Biochemist: The target is ICEBs1 excisionase from Bacillota: MERQYLTAEDIQEITGVKQTKAYAVIKELNKELEKKGIFTISGRVSKRYFEERTQCKIDTKKDAS

The starting antibody Fv, numbered sequentially along each chain, is: VH: QVQLQQWGAGLLKPSETLSLTCGVYGESFSDYFWSWVRQPPGKRLEWIGEIAHSGDTDYHPSLKSRVTISLDMSKNQFSLNLTSVTAADTAVYFCARFSVFQIFGDSPWGQGTLVTVSS VL: DIQMTQSPSFVSASVGDRVTITCRASQGKHIVVAWYQQKPGKAPKLVIYAASNLQSGVPSRFSGSGSGTEFTLTISSLQPEDFATYYCQHNLKNSSFGQGTKLEIK

Co-folded model of the target and the binder:
Amino acid sequence: MERQYLTAEDIQEITGVKQTKAYAVIKELNKELEKKGIFTISGRVSKRYFEERTQCKIDTKKDAS
Amino acid sequence: QVQLQQWGAGLLKPSETLSLTCGVYGESFSDYFWSWVRQPPGKRLEWIGEIAHSGDTDYHPSLKSRVTISLDMSKNQFSLNLTSVTAADTAVYFCARFSVFQIFGDSPWGQGTLVTVSS
Amino acid sequence: DIQMTQSPSFVSASVGDRVTITCRASQGKHIVVAWYQQKPGKAPKLVIYAASNLQSGVPSRFSGSGSGTEFTLTISSLQPEDFATYYCQHNLKNSSFGQGTKLEIK
């Protein structure tokens, strides 16, 4: 199963930020997507959207989508 | 619109504790990271540290042993304490709100407070 | 810790000139920067966030670009109100600012 969403733990592993920052960025990005009428999942963020907004390429063994 | 206003004593003697407070006006305190930054005369901006709504803090490693940033939810304020000051701590101090990863706009700053540590 | 190095430190330019300021990170691929404008005696003001996004209320002559370890701020046609000191900043695990670039009228 291909992963299309990132958890706070995924973000921490790649960026080194604390859990508080990882959850904060997920929450704020999902607020942006909700204002656009785009589907969101609580506690996770679209991998594609995170990469677009942060210019951060997430290299995981499940990110071949 | 969010506004930050800051206050505290601007003249200190060596070994005293610097104490500044920043009031947040216009919006809720939640879901943001609140920072202190200083600027020695003629020098670059220097990040001191931050506090999250949760109370979680991060400090610049060179200042960590002397810095405390605190949050008062009931007053919508956050504060900076810097102990054992020396002349090297003379600077303009700012409070500010920064976005995680620098990916969101609207990063307001306080007006600045000149803190001078006398000899 | 990631160090931010700006160049040039000083620009002398005329109204109408195109100016480019560069900011380099000492390491890391997961760096996005903000750019701030600071006038004497004032707090910095956000100009660009997320490397290339223009802050609301900032004139369109300001633009940002870059990725990886190198980022630029460009002012396409300098106006009198643009003479100031400009700083880049990253904010990831810790936060760090560049040394600043002072932009003065020629």

Structural biologist: All structures and effects here are predictions, with no binding measurements involved.

Biochemist: Light Ala51 grazes target Gln55, and light Leu92 rests against target Thr15 and Val17. Does light Ala51→Ser/Leu92→Phe disrupt association?

Structural biologist: Yes, predicted association suffers. Ser51 has no stable contact, and Phe92 keeps only its backbone hydrogen bond to target Lys21. The ring may fit poorly, though either substitution could be responsible.

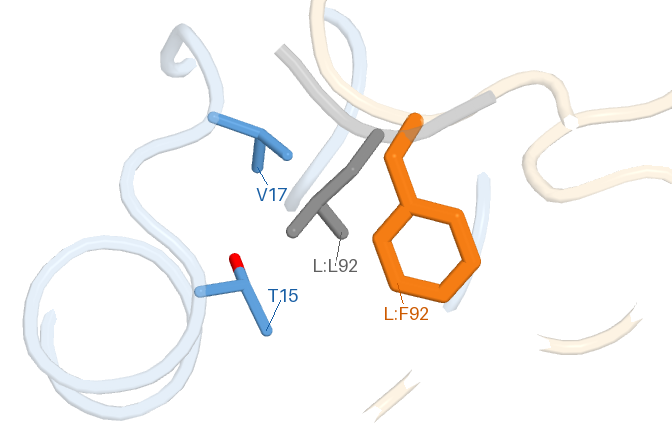
Light Leu92→Phe, old side chain gray and new orange, with target Thr15 and Val17 in blue. Each close-up shows one of several predicted models, with close polar atoms joined by dashes; the description keeps to bonds found in a majority of the models.

Biochemist: Heavy Phe33 covers target Thr20, Lys21 and Ala24, and heavy Asp56 hydrogen-bonds to that threonine. Which way does binding move with heavy Phe33→Ser/Asp56→Asn?

Structural biologist: Downward, in the prediction. No reliable pose emerges, so blaming the lost ring is conjecture.

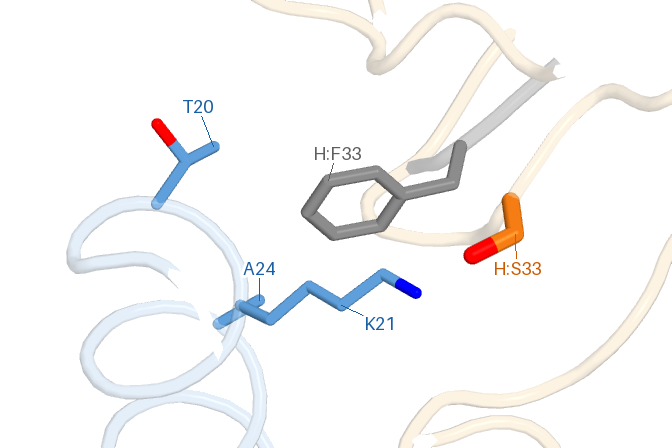
Heavy Phe33→Ser with target Thr20, Lys21 and Ala24.

Biochemist: Heavy Phe104 lies against target Glu28, Leu29 and Glu32. What does Phe104→Tyr do to the complex's strength?

Structural biologist: Nothing notable is predicted. Tyrosine hydrogen-bonds to Glu28 but leaves the other two, perhaps an even trade.

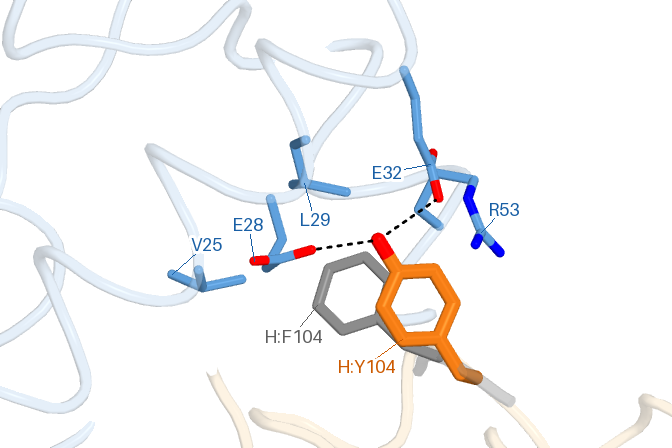
Heavy Phe104→Tyr with target Glu28, Leu29 and Glu32.

Biochemist: How would heavy Phe33→Asp, removing the ring over target Thr20, Lys21 and Ala24, change the interaction?

Structural biologist: It is expected to weaken it. Aspartate forms a salt bridge with Lys21, which apparently cannot replace the ring's broad packing against that helix.

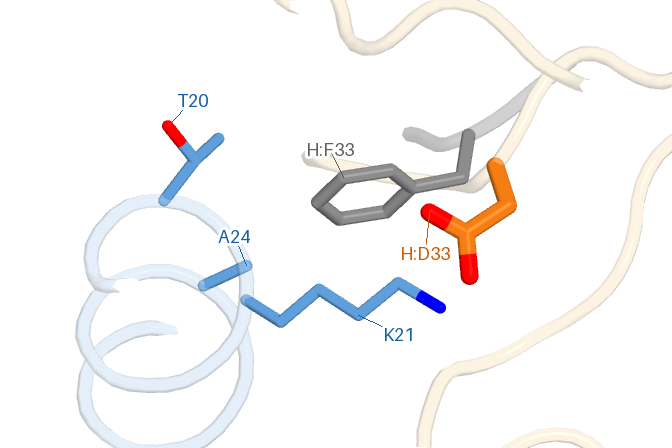
Heavy Phe33→Asp with target Thr20, Lys21 and Ala24.

Biochemist: Heavy Ile103 touches target Leu29 and Thr54, and its backbone bonds to target Arg53. Changing that same ring too, is heavy Phe33→Leu/Ile103→Val favourable?

Structural biologist: Unfavourable, as modelled. Leu33 reaches only target Lys21, and Val103 loses Thr54. Both smaller side chains probably bury less surface, but this trial cannot separate their effects.

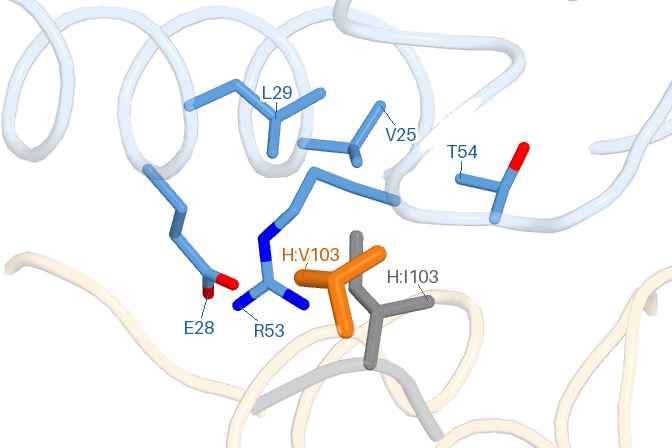
Heavy Ile103→Val with target Leu29, Arg53 and Thr54.

Biochemist: Heavy Asp58 forms a salt bridge with target Lys18. Does Asp58→Asn disrupt association?

Structural biologist: No, predicted association is about the same. Neutral asparagine only brushes target Lys18 and Lys21, suggesting the bridge contributes little.

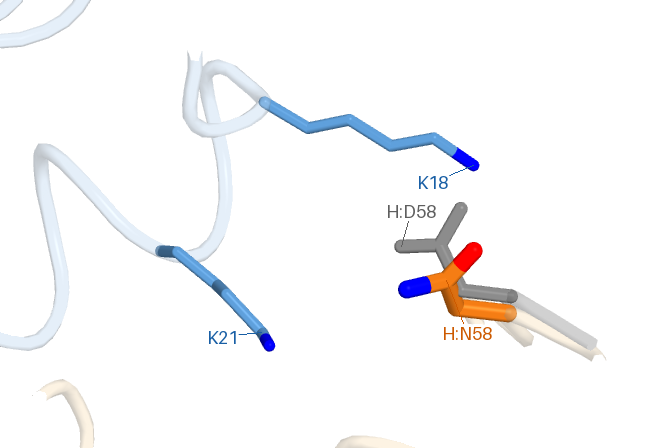
Heavy Asp58→Asn with target Lys18 and Lys21.

Biochemist: Heavy Phe101 nestles among target Thr15, Val17, Val25, Phe50 and Thr54. Which way does binding move with Phe101→Met?

Structural biologist: Computed binding stays flat. Methionine retains only Thr15 and Phe50, yet its flexible, nonpolar chain seems an adequate replacement.

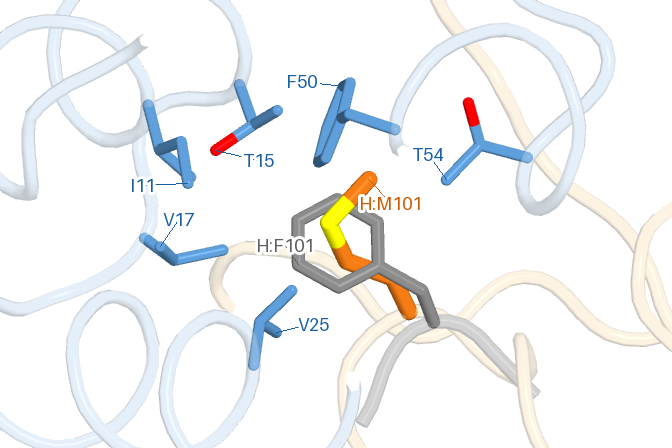
Heavy Phe101→Met with target Thr15, Val17, Val25, Phe50 and Thr54.

Biochemist: Returning to light Leu92, beside target Thr15 and Val17, what does Leu92→Tyr do to the complex?

Structural biologist: It weakens the modelled complex. Tyrosine keeps Thr15 and the backbone bond to target Lys21 but loses Val17, as phenylalanine did. Aromatic rings may be too bulky here.

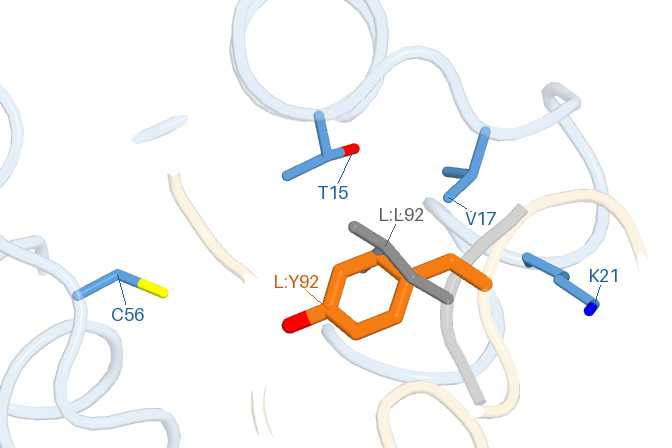
Light Leu92→Tyr with target Thr15, Val17 and Lys21.

Biochemist: How would heavy Ile103→Pro, at the position contacting target Leu29, Arg53 and Thr54, change the interaction?

Structural biologist: It is predicted to strengthen it, making this the best design so far. Pro103 instead meets target Glu28 and Lys31, with a backbone hydrogen bond to target Lys35. The pose shifts: heavy Ala52 and Ser54 gain target Thr20, while heavy Asp56 replaces Asp58 against target Lys18. Proline restricts the backbone, possibly shaping CDR-H3 for a better overall fit.

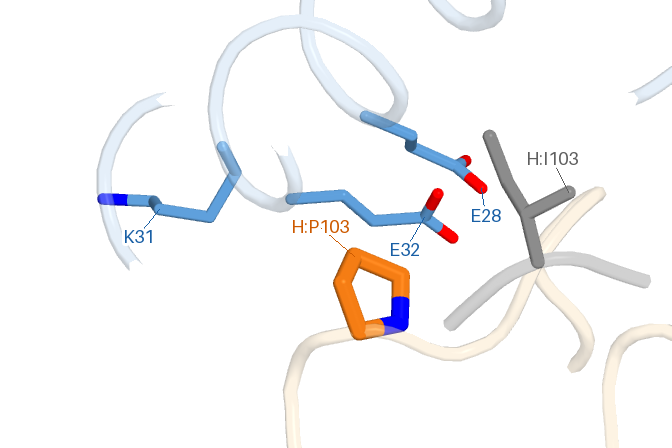
Heavy Ile103→Pro, the earlier binder overlaid on the variant's pose, with target Glu28, Lys31 and Glu32.

Biochemist: With Pro103 carried forward, heavy Phe101 contacts target Val25, Glu28, Leu29, Arg53 and Thr54. Heavy Thr57's backbone bonds to target Lys18. Is heavy Thr57→Val/Phe101→Gly favourable?

Structural biologist: Strongly unfavourable, by prediction. Val57 preserves its bond, but Gly101 keeps only a backbone bond to Glu28, and heavy Pro103 loses contacts too. Removing the ring and loosening the loop is the likelier cause, although it isn't isolated.

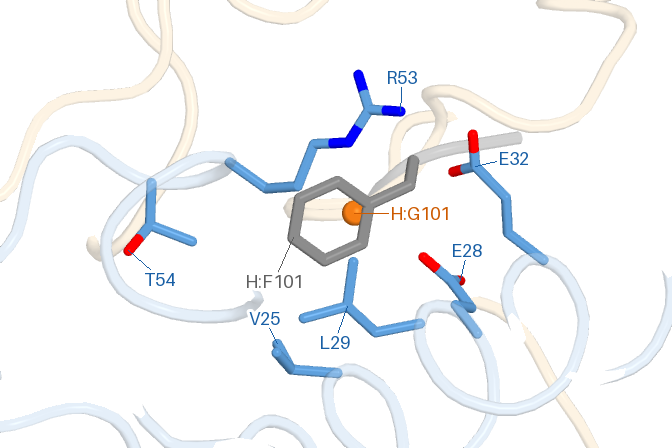
Heavy Phe101→Gly with target Val25, Glu28, Leu29, Arg53 and Thr54.

Biochemist: Heavy Val100 touches target Lys21 and Val25, while heavy Pro103 adjoins target Glu28 and Lys31. Does heavy Val100→Lys/Pro103→Gln disrupt association?

Structural biologist: Yes, predicted association is severely disrupted. The variant cannot be placed confidently. A positive charge near Lys21 and the loss of proline's rigidity are both plausible causes.

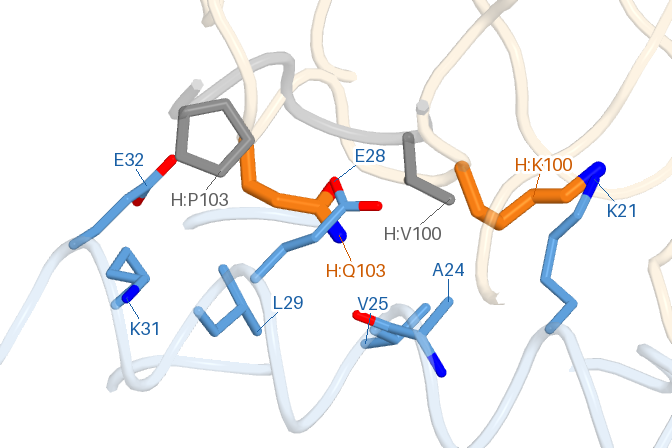
Heavy Val100→Lys/Pro103→Gln, overlaid on the earlier design's pose, with target Lys21, Val25, Glu28 and Lys31.

Biochemist: Heavy Thr57 holds target Lys18 through its backbone. Which way does binding move with Thr57→Ile?

Structural biologist: Essentially nowhere, as computed. The bond persists, presumably because it needs no particular side chain. Heavy Asp58 regains its salt bridge to Lys18 without evident benefit.

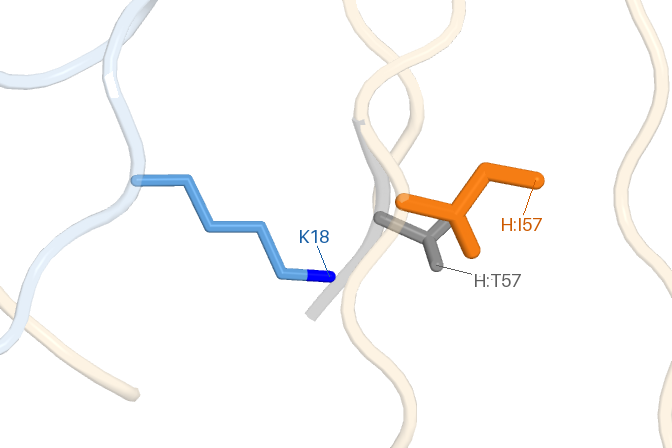
Heavy Thr57→Ile with target Lys18.

Biochemist: Heavy Ser99 skims target Glu28, and light Leu92 now touches target Thr15 and Thr54. What does heavy Ser99→Glu/light Leu92→Ile do to the complex's strength?

Structural biologist: Nothing notable, in the prediction. Glu99 sits near the like-charged Glu28, and Ile92 loses Thr15 while keeping Thr54 and its backbone bond. The contacts don't explain this tolerance.

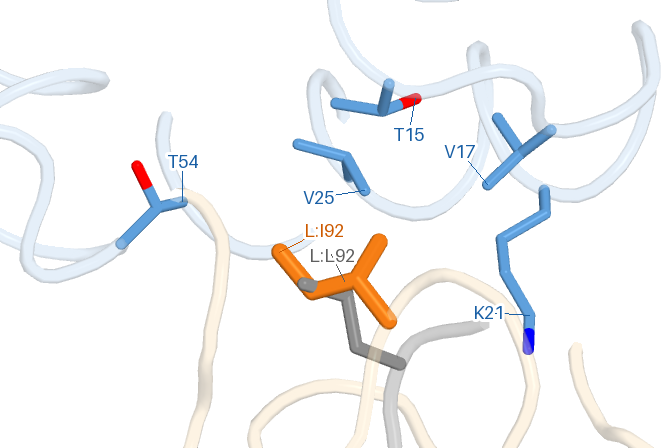
Light Leu92→Ile with target Thr15, Lys21 and Thr54.

Biochemist: Light Lys29 hardly reaches target Thr54 and Gln55. Light His30 meets target Thr15 and Cys56, and bonds backbone to backbone with Thr54. How would light Lys29→Met/His30→Phe change the interaction?

Structural biologist: It is expected to strengthen it, so both join the best design so far. Met29 settles against Cys56, and Phe30 adds target Ile14 to histidine's contacts. Light Lys93 gains a hydrogen bond to Thr15's backbone, although light Ile31 loses contacts. Nonpolar side chains probably suit this patch, but neither substitution can take sole credit.

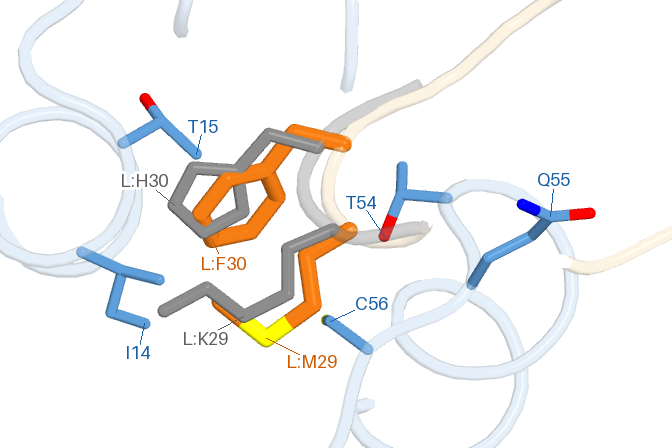
Light Lys29→Met/His30→Phe with target Ile14, Thr15, Thr54 and Cys56.

Biochemist: Given those contacts, around target Ile14, Thr15 and Cys56, is light Phe30→Leu/Lys93→His favourable?

Structural biologist: Unfavourable, as modelled. Leu30 trades all the ring's contacts for target Phe50. His93 keeps the bond to Thr15 and adds target Gly16 and Val17, while heavy Ala52 and Ser54 lose target Thr20. The missing ring may be responsible, though the effects are entangled.

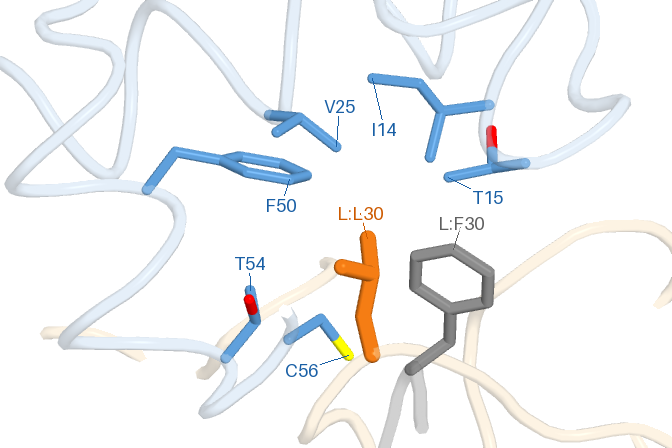
Light Phe30→Leu with target Ile14, Thr15, Phe50 and Cys56.

Biochemist: Which design is best overall?

Structural biologist: The one carrying heavy Ile103→Pro and light Lys29→Met/His30→Phe: VH: QVQLQQWGAGLLKPSETLSLTCGVYGESFSDYFWSWVRQPPGKRLEWIGEIAHSGDTDYHPSLKSRVTISLDMSKNQFSLNLTSVTAADTAVYFCARFSVFQPFGDSPWGQGTLVTVSS VL: DIQMTQSPSFVSASVGDRVTITCRASQGMFIVVAWYQQKPGKAPKLVIYAASNLQSGVPSRFSGSGSGTEFTLTISSLQPEDFATYYCQHNLKNSSFGQGTKLEIK

Its predicted binding is far better than the starting design's, with moderate confidence in the interface.

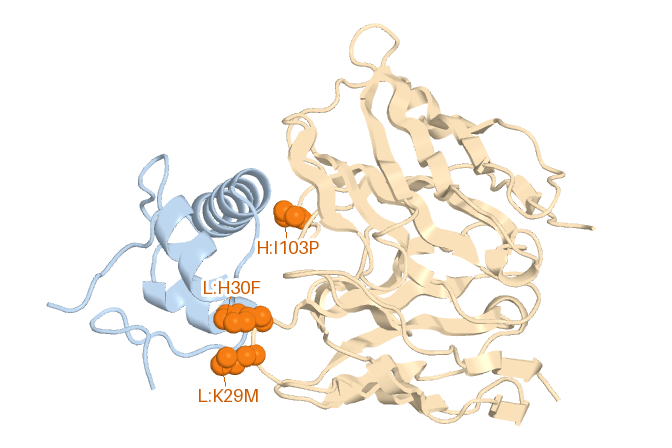
The final complex, target pale blue and binder pale orange, with side chains that differ from the start as orange spheres.

Biochemist: What does this target want from a binder?

Structural biologist: The predictions favour broad nonpolar packing against its helices: heavy Phe33 over target Thr20, Lys21 and Ala24, heavy Val100 and Phe101 around target Val25, and light Met29 and Phe30 on the patch formed by target Ile14, Thr15 and Cys56. They favour proline at heavy 103, probably for loop shape, and tolerate methionine at heavy 101 in the starting pose. The side chains at heavy 57 and 58 seem less important.

They disfavour aromatics at light 92 and trading the heavy Phe33 ring for a salt bridge. Paired substitutions also caution against glycine at heavy 101, lysine at heavy 100, and smaller side chains at heavy 33 or light 30.